Antibody Fv variants against a phage head-closure protein

The target is a head-closure protein from an unclassified Caudoviricetes phage, or possibly one domain of it. The antibody's site combines a proline-rich loop with neighbouring strands and several acidic side chains.

Target sequence: MSRREAKYYRSTFTLWRVTGTDEYGDSSYSEPINMMCQFKQGGSTKYTDARGREFQPQSTIWTELRTLSGDLIELPKFGDLIAIGTSDSPYPIGAYPVATTQINDVAIYDDIPDYMIMTG

Starting Fv: VH: QVQLVQSGAEVKKPGASVKVSCKASGYTFTTDYIHWVRQAPGQGLEWIGYINPKSGSPYYNQKFKNRVTMTRDTSTSTAYMELSRLRSEDTAVYYCARNRFSLKSKKAAFDIWGQGTTLTVSS VL: DIQMTQSPSSLSASVGDRVTITCKASQSLDLPGFKVLNWYQQKPGKAPKLLIYAASNLQSGVPSRFSGSGSGTDFTLTISPVQAEDFATYYCQQLLSAPYTFGAGTKLELK

Binder residues carry H: or L: for the heavy or light chain, and target residues have no prefix. Numbering runs sequentially along each chain. Nothing here has been assayed, so all structures and effects on binding are a model's predictions.

In the starting design, the heavy chain gathers around P90 and Y91, while CDR-H3 also reaches D22, D26 and Y29. CDR-L1 rests against I93. Each variant is compared with the baseline, meaning the best design up to that point.

1. H:S102Q is predicted to be strongly deleterious. In the baseline, this CDR-H3 serine hydrogen-bonds to D26. Glutamine can also donate a hydrogen bond, but its longer side chain may not fit where a small hydroxyl does. The variant cannot be placed reliably on the target, so that explanation is tentative. Serine stays.

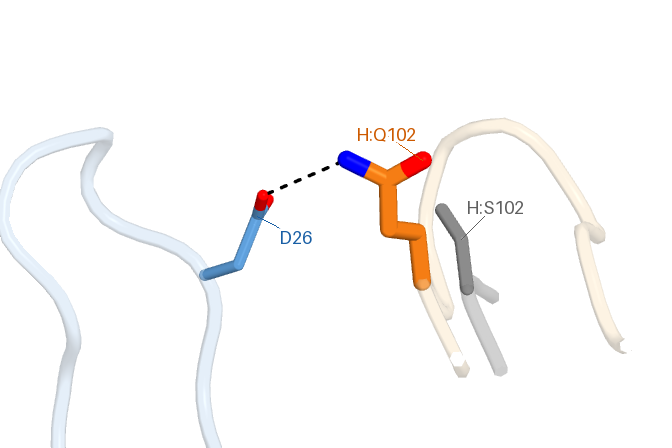
H:S102Q beside target D26, with the old side chain in gray, the new one in orange and the target in blue. Here and below, any dashes link polar atoms that lie close in one sampled model; the discussion ignores those that don't recur across predictions.

2. H:R100K leaves predicted affinity about where it is. The CDR-H3 arginine forms salt bridges with D22 and D26, and lysine keeps both. Elsewhere, H:N52 settles against E31 and H:K54 against T19. Either positive side chain appears to suit this acidic patch, and the baseline keeps arginine.

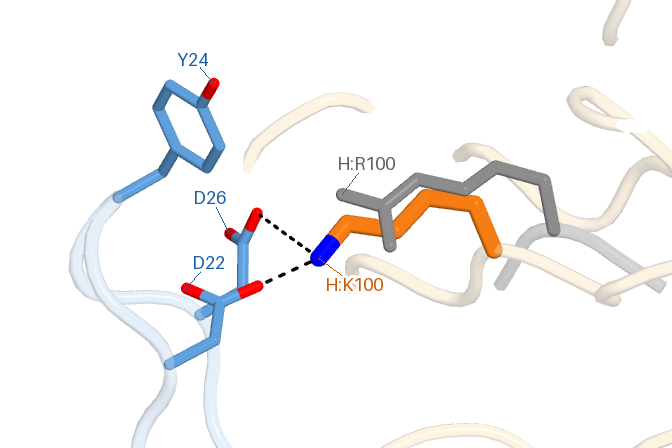
H:R100K with target residues D22, Y24 and D26.

3. H:Y59P is predicted to be neutral. The tyrosine in CDR-H2 hydrogen-bonds to D88, whereas proline makes no lasting contact with the target. That bond probably contributes little, perhaps because water can satisfy the same groups. The edit is not carried forward.

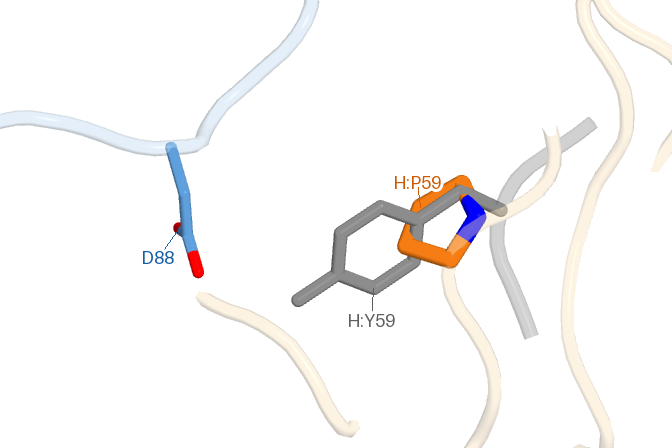
H:Y59P shown with target D88.

4. With H:F101M, predicted affinity falls sharply. The CDR-H3 phenylalanine lies against Y29, Y91, P92 and I93, linking a target strand to the proline-rich loop. Methionine is also hydrophobic, but a flexible chain is probably a poor substitute for a flat ring among these side chains. No dependable binding arrangement emerges for the variant, so its contacts are unknown. Phenylalanine is retained.

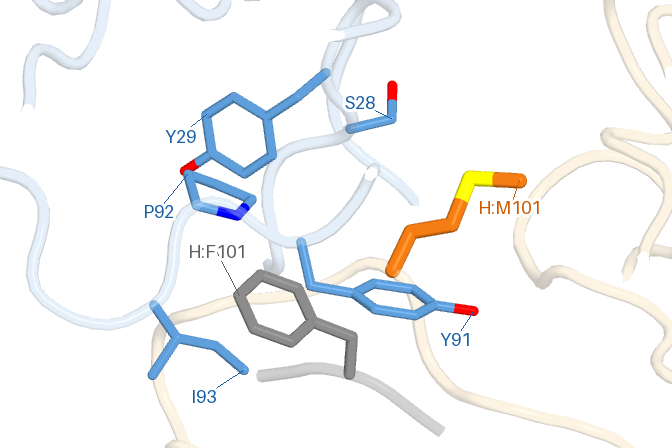
H:F101M laid onto the earlier design's pose, with target S28, Y29, Y91, P92 and I93.

5. L:P32N is predicted to stabilize the complex. Proline at this CDR-L1 position only grazes G94 and Y96. Asparagine sits against both and hydrogen-bonds to Y96, which a proline side chain cannot do. The closer fit and added bond plausibly outweigh the accompanying loss of contact between H:F101 and I93. This variant becomes the baseline.

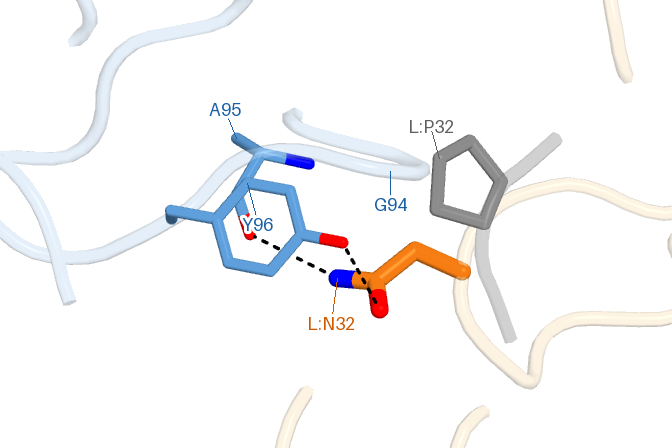
L:P32N alongside target G94, A95 and Y96.

6. The L:Y100L variant is expected to be a weaker binder. The CDR-L3 tyrosine brushes S89, P90 and Y91, while leucine has no consistent target contact, and H:S57 gains packing against E31. These small changes do not readily explain the loss. The ring might support neighbouring binder residues, but that is conjecture. Tyrosine stays.

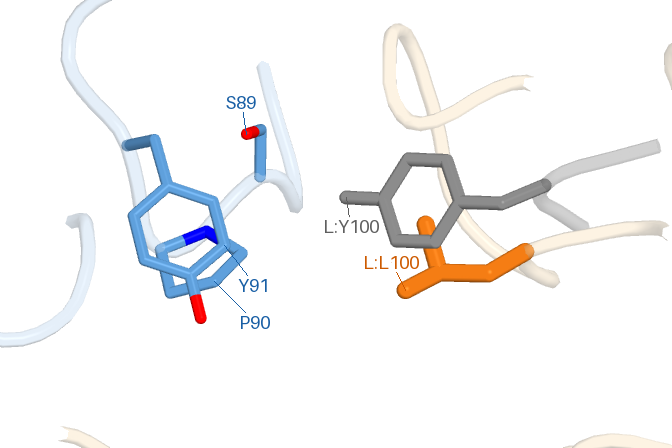
L:Y100L with target S89, P90 and Y91.

7. L:F34W is predicted to be beneficial. Phenylalanine in CDR-L1 contacts I93, and tryptophan keeps that contact while extending over G94. Glycine has no side chain, so its backbone is accessible to a broad, flat ring, and covering it likely accounts for the gain. The edit joins L:P32N in the baseline.

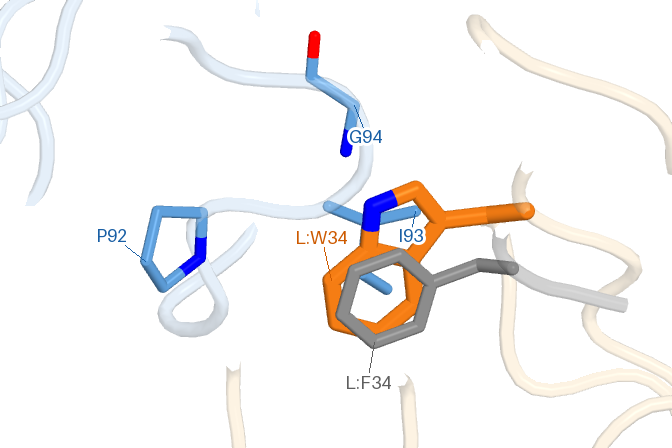
L:F34W next to target P92, I93 and G94.

8. L:A98L has no clear effect on predicted affinity. The CDR-L3 alanine makes no regular contact, whereas leucine reaches D88, and nearby L:Y100 now rests on Y91. A hydrocarbon side chain is a poor partner for a carboxylate, which may be why the extra contact brings nothing. The baseline keeps alanine.

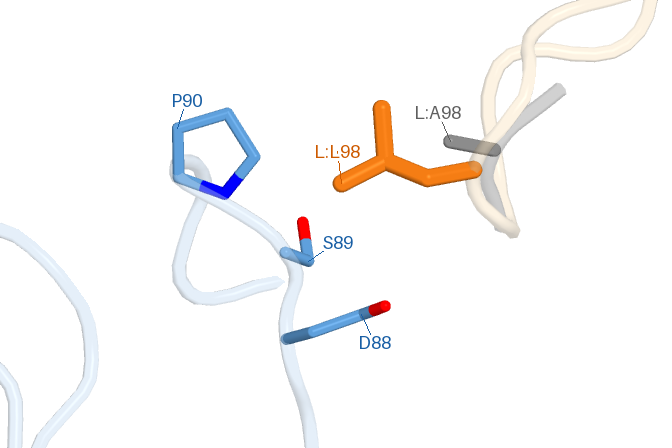
L:A98L with target D88, S89 and P90.

9. H:D32Y is predicted to be neutral. Aspartate in CDR-H1 does not steadily engage the target. Tyrosine hydrogen-bonds to D22 and E23 and lies against both, as well as Y24. In addition, Y24 gains a hydrogen bond from H:R98 and packing from H:R100. The contacts alone would suggest a gain, but the cost of stripping water from acidic groups may cancel it. The edit is set aside.

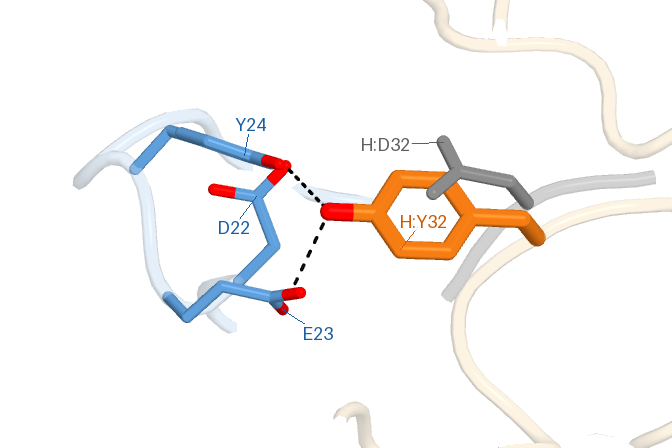
H:D32Y facing target D22, E23 and Y24.

10. H:F101H is predicted to destabilize the complex severely. In this baseline, phenylalanine contacts Y29, Y91 and P92. Histidine keeps the tyrosine contacts and hydrogen-bonds to the S27 backbone, but loses P92. Both H:H35 and L:L95 also stop packing against Y91, although L:L31 gains G94. Taken with the methionine variant, this suggests that the position needs a ring that is both aromatic and nonpolar. Phenylalanine remains.

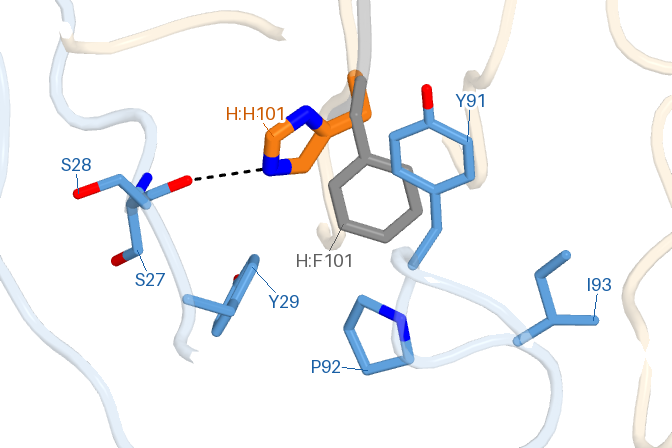
H:F101H among target S27, S28, Y29, Y91, P92 and I93.

11. The H:Y33V variant is expected to bind about as well as the baseline. Like the CDR-H1 tyrosine, valine contacts P90 and Y91, and its backbone adds a hydrogen bond to Y91. Around it, H:H35 loses its bond and packing with Y91, and H:N99 loses its bond to that residue. In exchange, H:Y50 and H:N52 bond to the backbones of D88 and Y29 respectively, and H:Y59 leans on D88. The changes appear to balance, and tyrosine is kept.

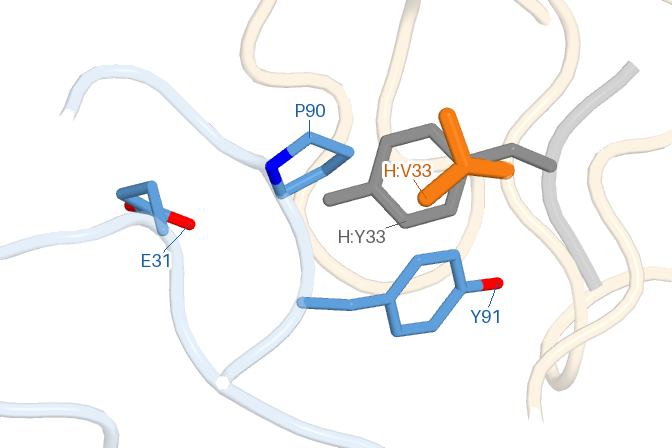
H:Y33V with target E31, P90 and Y91.

12. With H:L103Y, predicted affinity rises. In the current baseline, this CDR-H3 leucine contacts only L81. Tyrosine spans Y29, L81 and A95 and hydrogen-bonds to the A95 backbone, while L:L31 picks up G94. The larger ring seems to cover this mostly nonpolar patch more fully, though this variant alone cannot separate packing from hydrogen bonding. The edit enters the baseline.

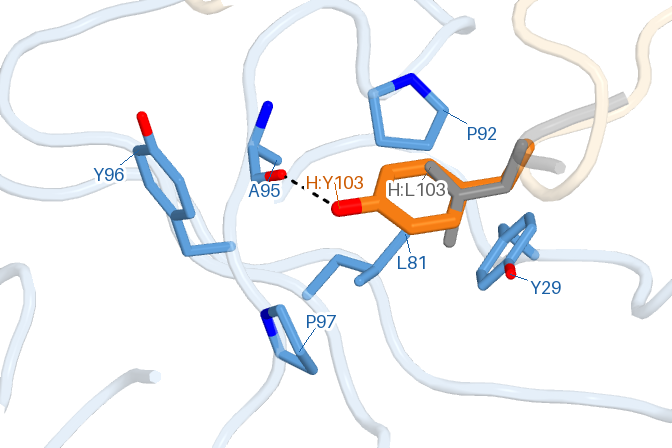
H:L103Y with target Y29, L81, P92, A95, Y96 and P97.

13. H:S57N makes little difference to the predicted stability of the complex. Serine in CDR-H2 just reaches E31, whereas asparagine sits against it and forms a hydrogen bond. E31 already has a partner in H:N52, so another may add little. Serine is retained.

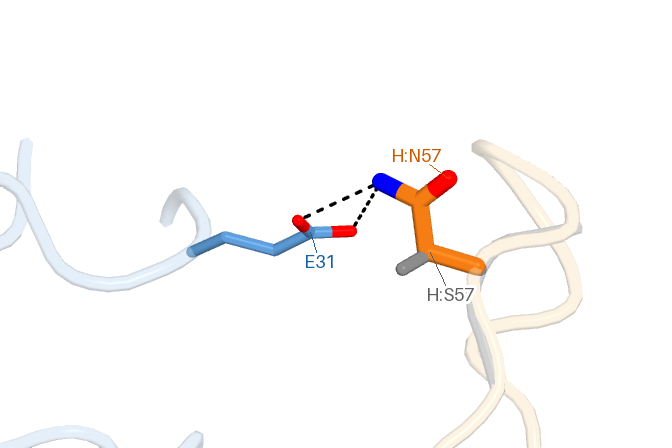
H:S57N beside target E31.

14. H:Y103F is predicted to be neutral. Removing the hydroxyl removes the bond to the A95 backbone, but the ring still covers Y29, L81 and A95. This points to aromatic packing as the main reason for tyrosine's predicted advantage over leucine. The baseline keeps tyrosine.

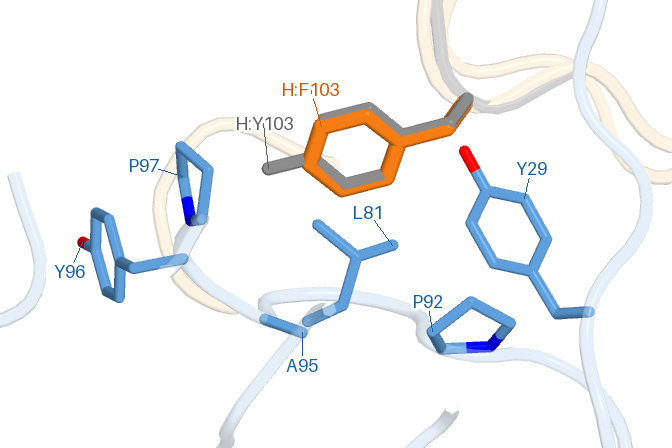
H:Y103F with target Y29, L81, P92, A95, Y96 and P97.

15. H:K54Q leaves predicted affinity essentially unchanged. This CDR-H2 lysine hydrogen-bonds to the T19 backbone in the starting design, but only skims T19 in the present baseline. Glutamine makes no persistent contact, so neither the charge nor the marginal touch seems important. The edit is not adopted.

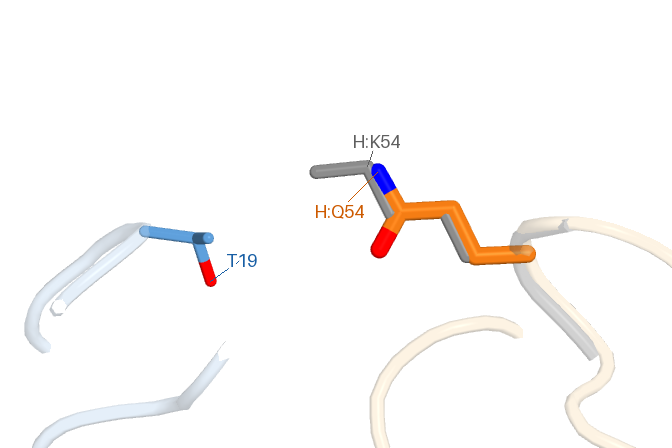
H:K54Q shown with target T19.

16. The H:K54A variant is expected to be neither a stronger nor a weaker binder. Alanine gives up the faint T19 contact, while H:K104 gains a hydrogen bond to the Y24 backbone. As with glutamine, the result suggests that the lysine side chain does little at this edge of the interface. The baseline is unchanged.

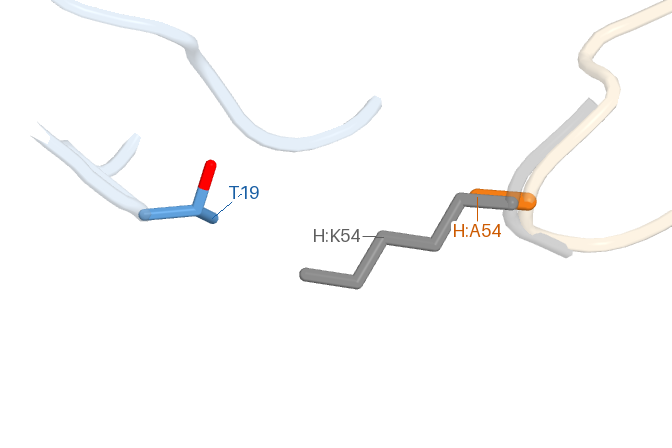
H:K54A shown with target T19.

The best design overall is variant 12, which carries L:P32N, L:F34W and H:L103Y. It is expected to be a much stronger binder than the starting Fv, and its interface is modelled with confidence.

Final Fv: VH: QVQLVQSGAEVKKPGASVKVSCKASGYTFTTDYIHWVRQAPGQGLEWIGYINPKSGSPYYNQKFKNRVTMTRDTSTSTAYMELSRLRSEDTAVYYCARNRFSYKSKKAAFDIWGQGTTLTVSS VL: DIQMTQSPSSLSASVGDRVTITCKASQSLDLNGWKVLNWYQQKPGKAPKLLIYAASNLQSGVPSRFSGSGSGTDFTLTISPVQAEDFATYYCQQLLSAPYTFGAGTKLELK

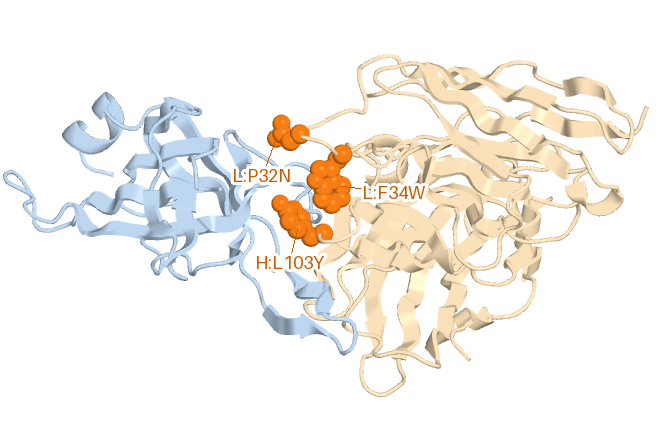
The whole final complex, with the target in pale blue, the binder in pale orange and the side chains that differ from the start as orange spheres.

For this target, the predictions favor aromatic packing on Y29 and the stretch from P90 to Y96. Phenylalanine is preferred at H:101, between Y29, Y91 and P92, and either tyrosine or phenylalanine suits H:103, over Y29, L81 and A95. In CDR-L1, they favor tryptophan at L:34 to cover I93 and G94, and asparagine at L:32, which in the final model lies against G94 and Y96 and bonds to the G94 backbone. H:Y33, H:H35, H:N99 and L:L95 surround Y91, though that network tolerates some rearrangement.

On the acidic side, the modelled preference is for a small hydrogen-bond donor, serine, at H:102 facing D26. Arginine and lysine serve about equally at H:100 near D22.

The predictions argue against methionine or histidine at H:101, glutamine at H:102 and leucine in place of L:Y100. They offer no clear reward for the extra contacts tried around D22 to Y24, E31 and D88, so a close fit over the proline-rich loop and its nonpolar neighbours appears to matter more than added bonds at the acidic rim.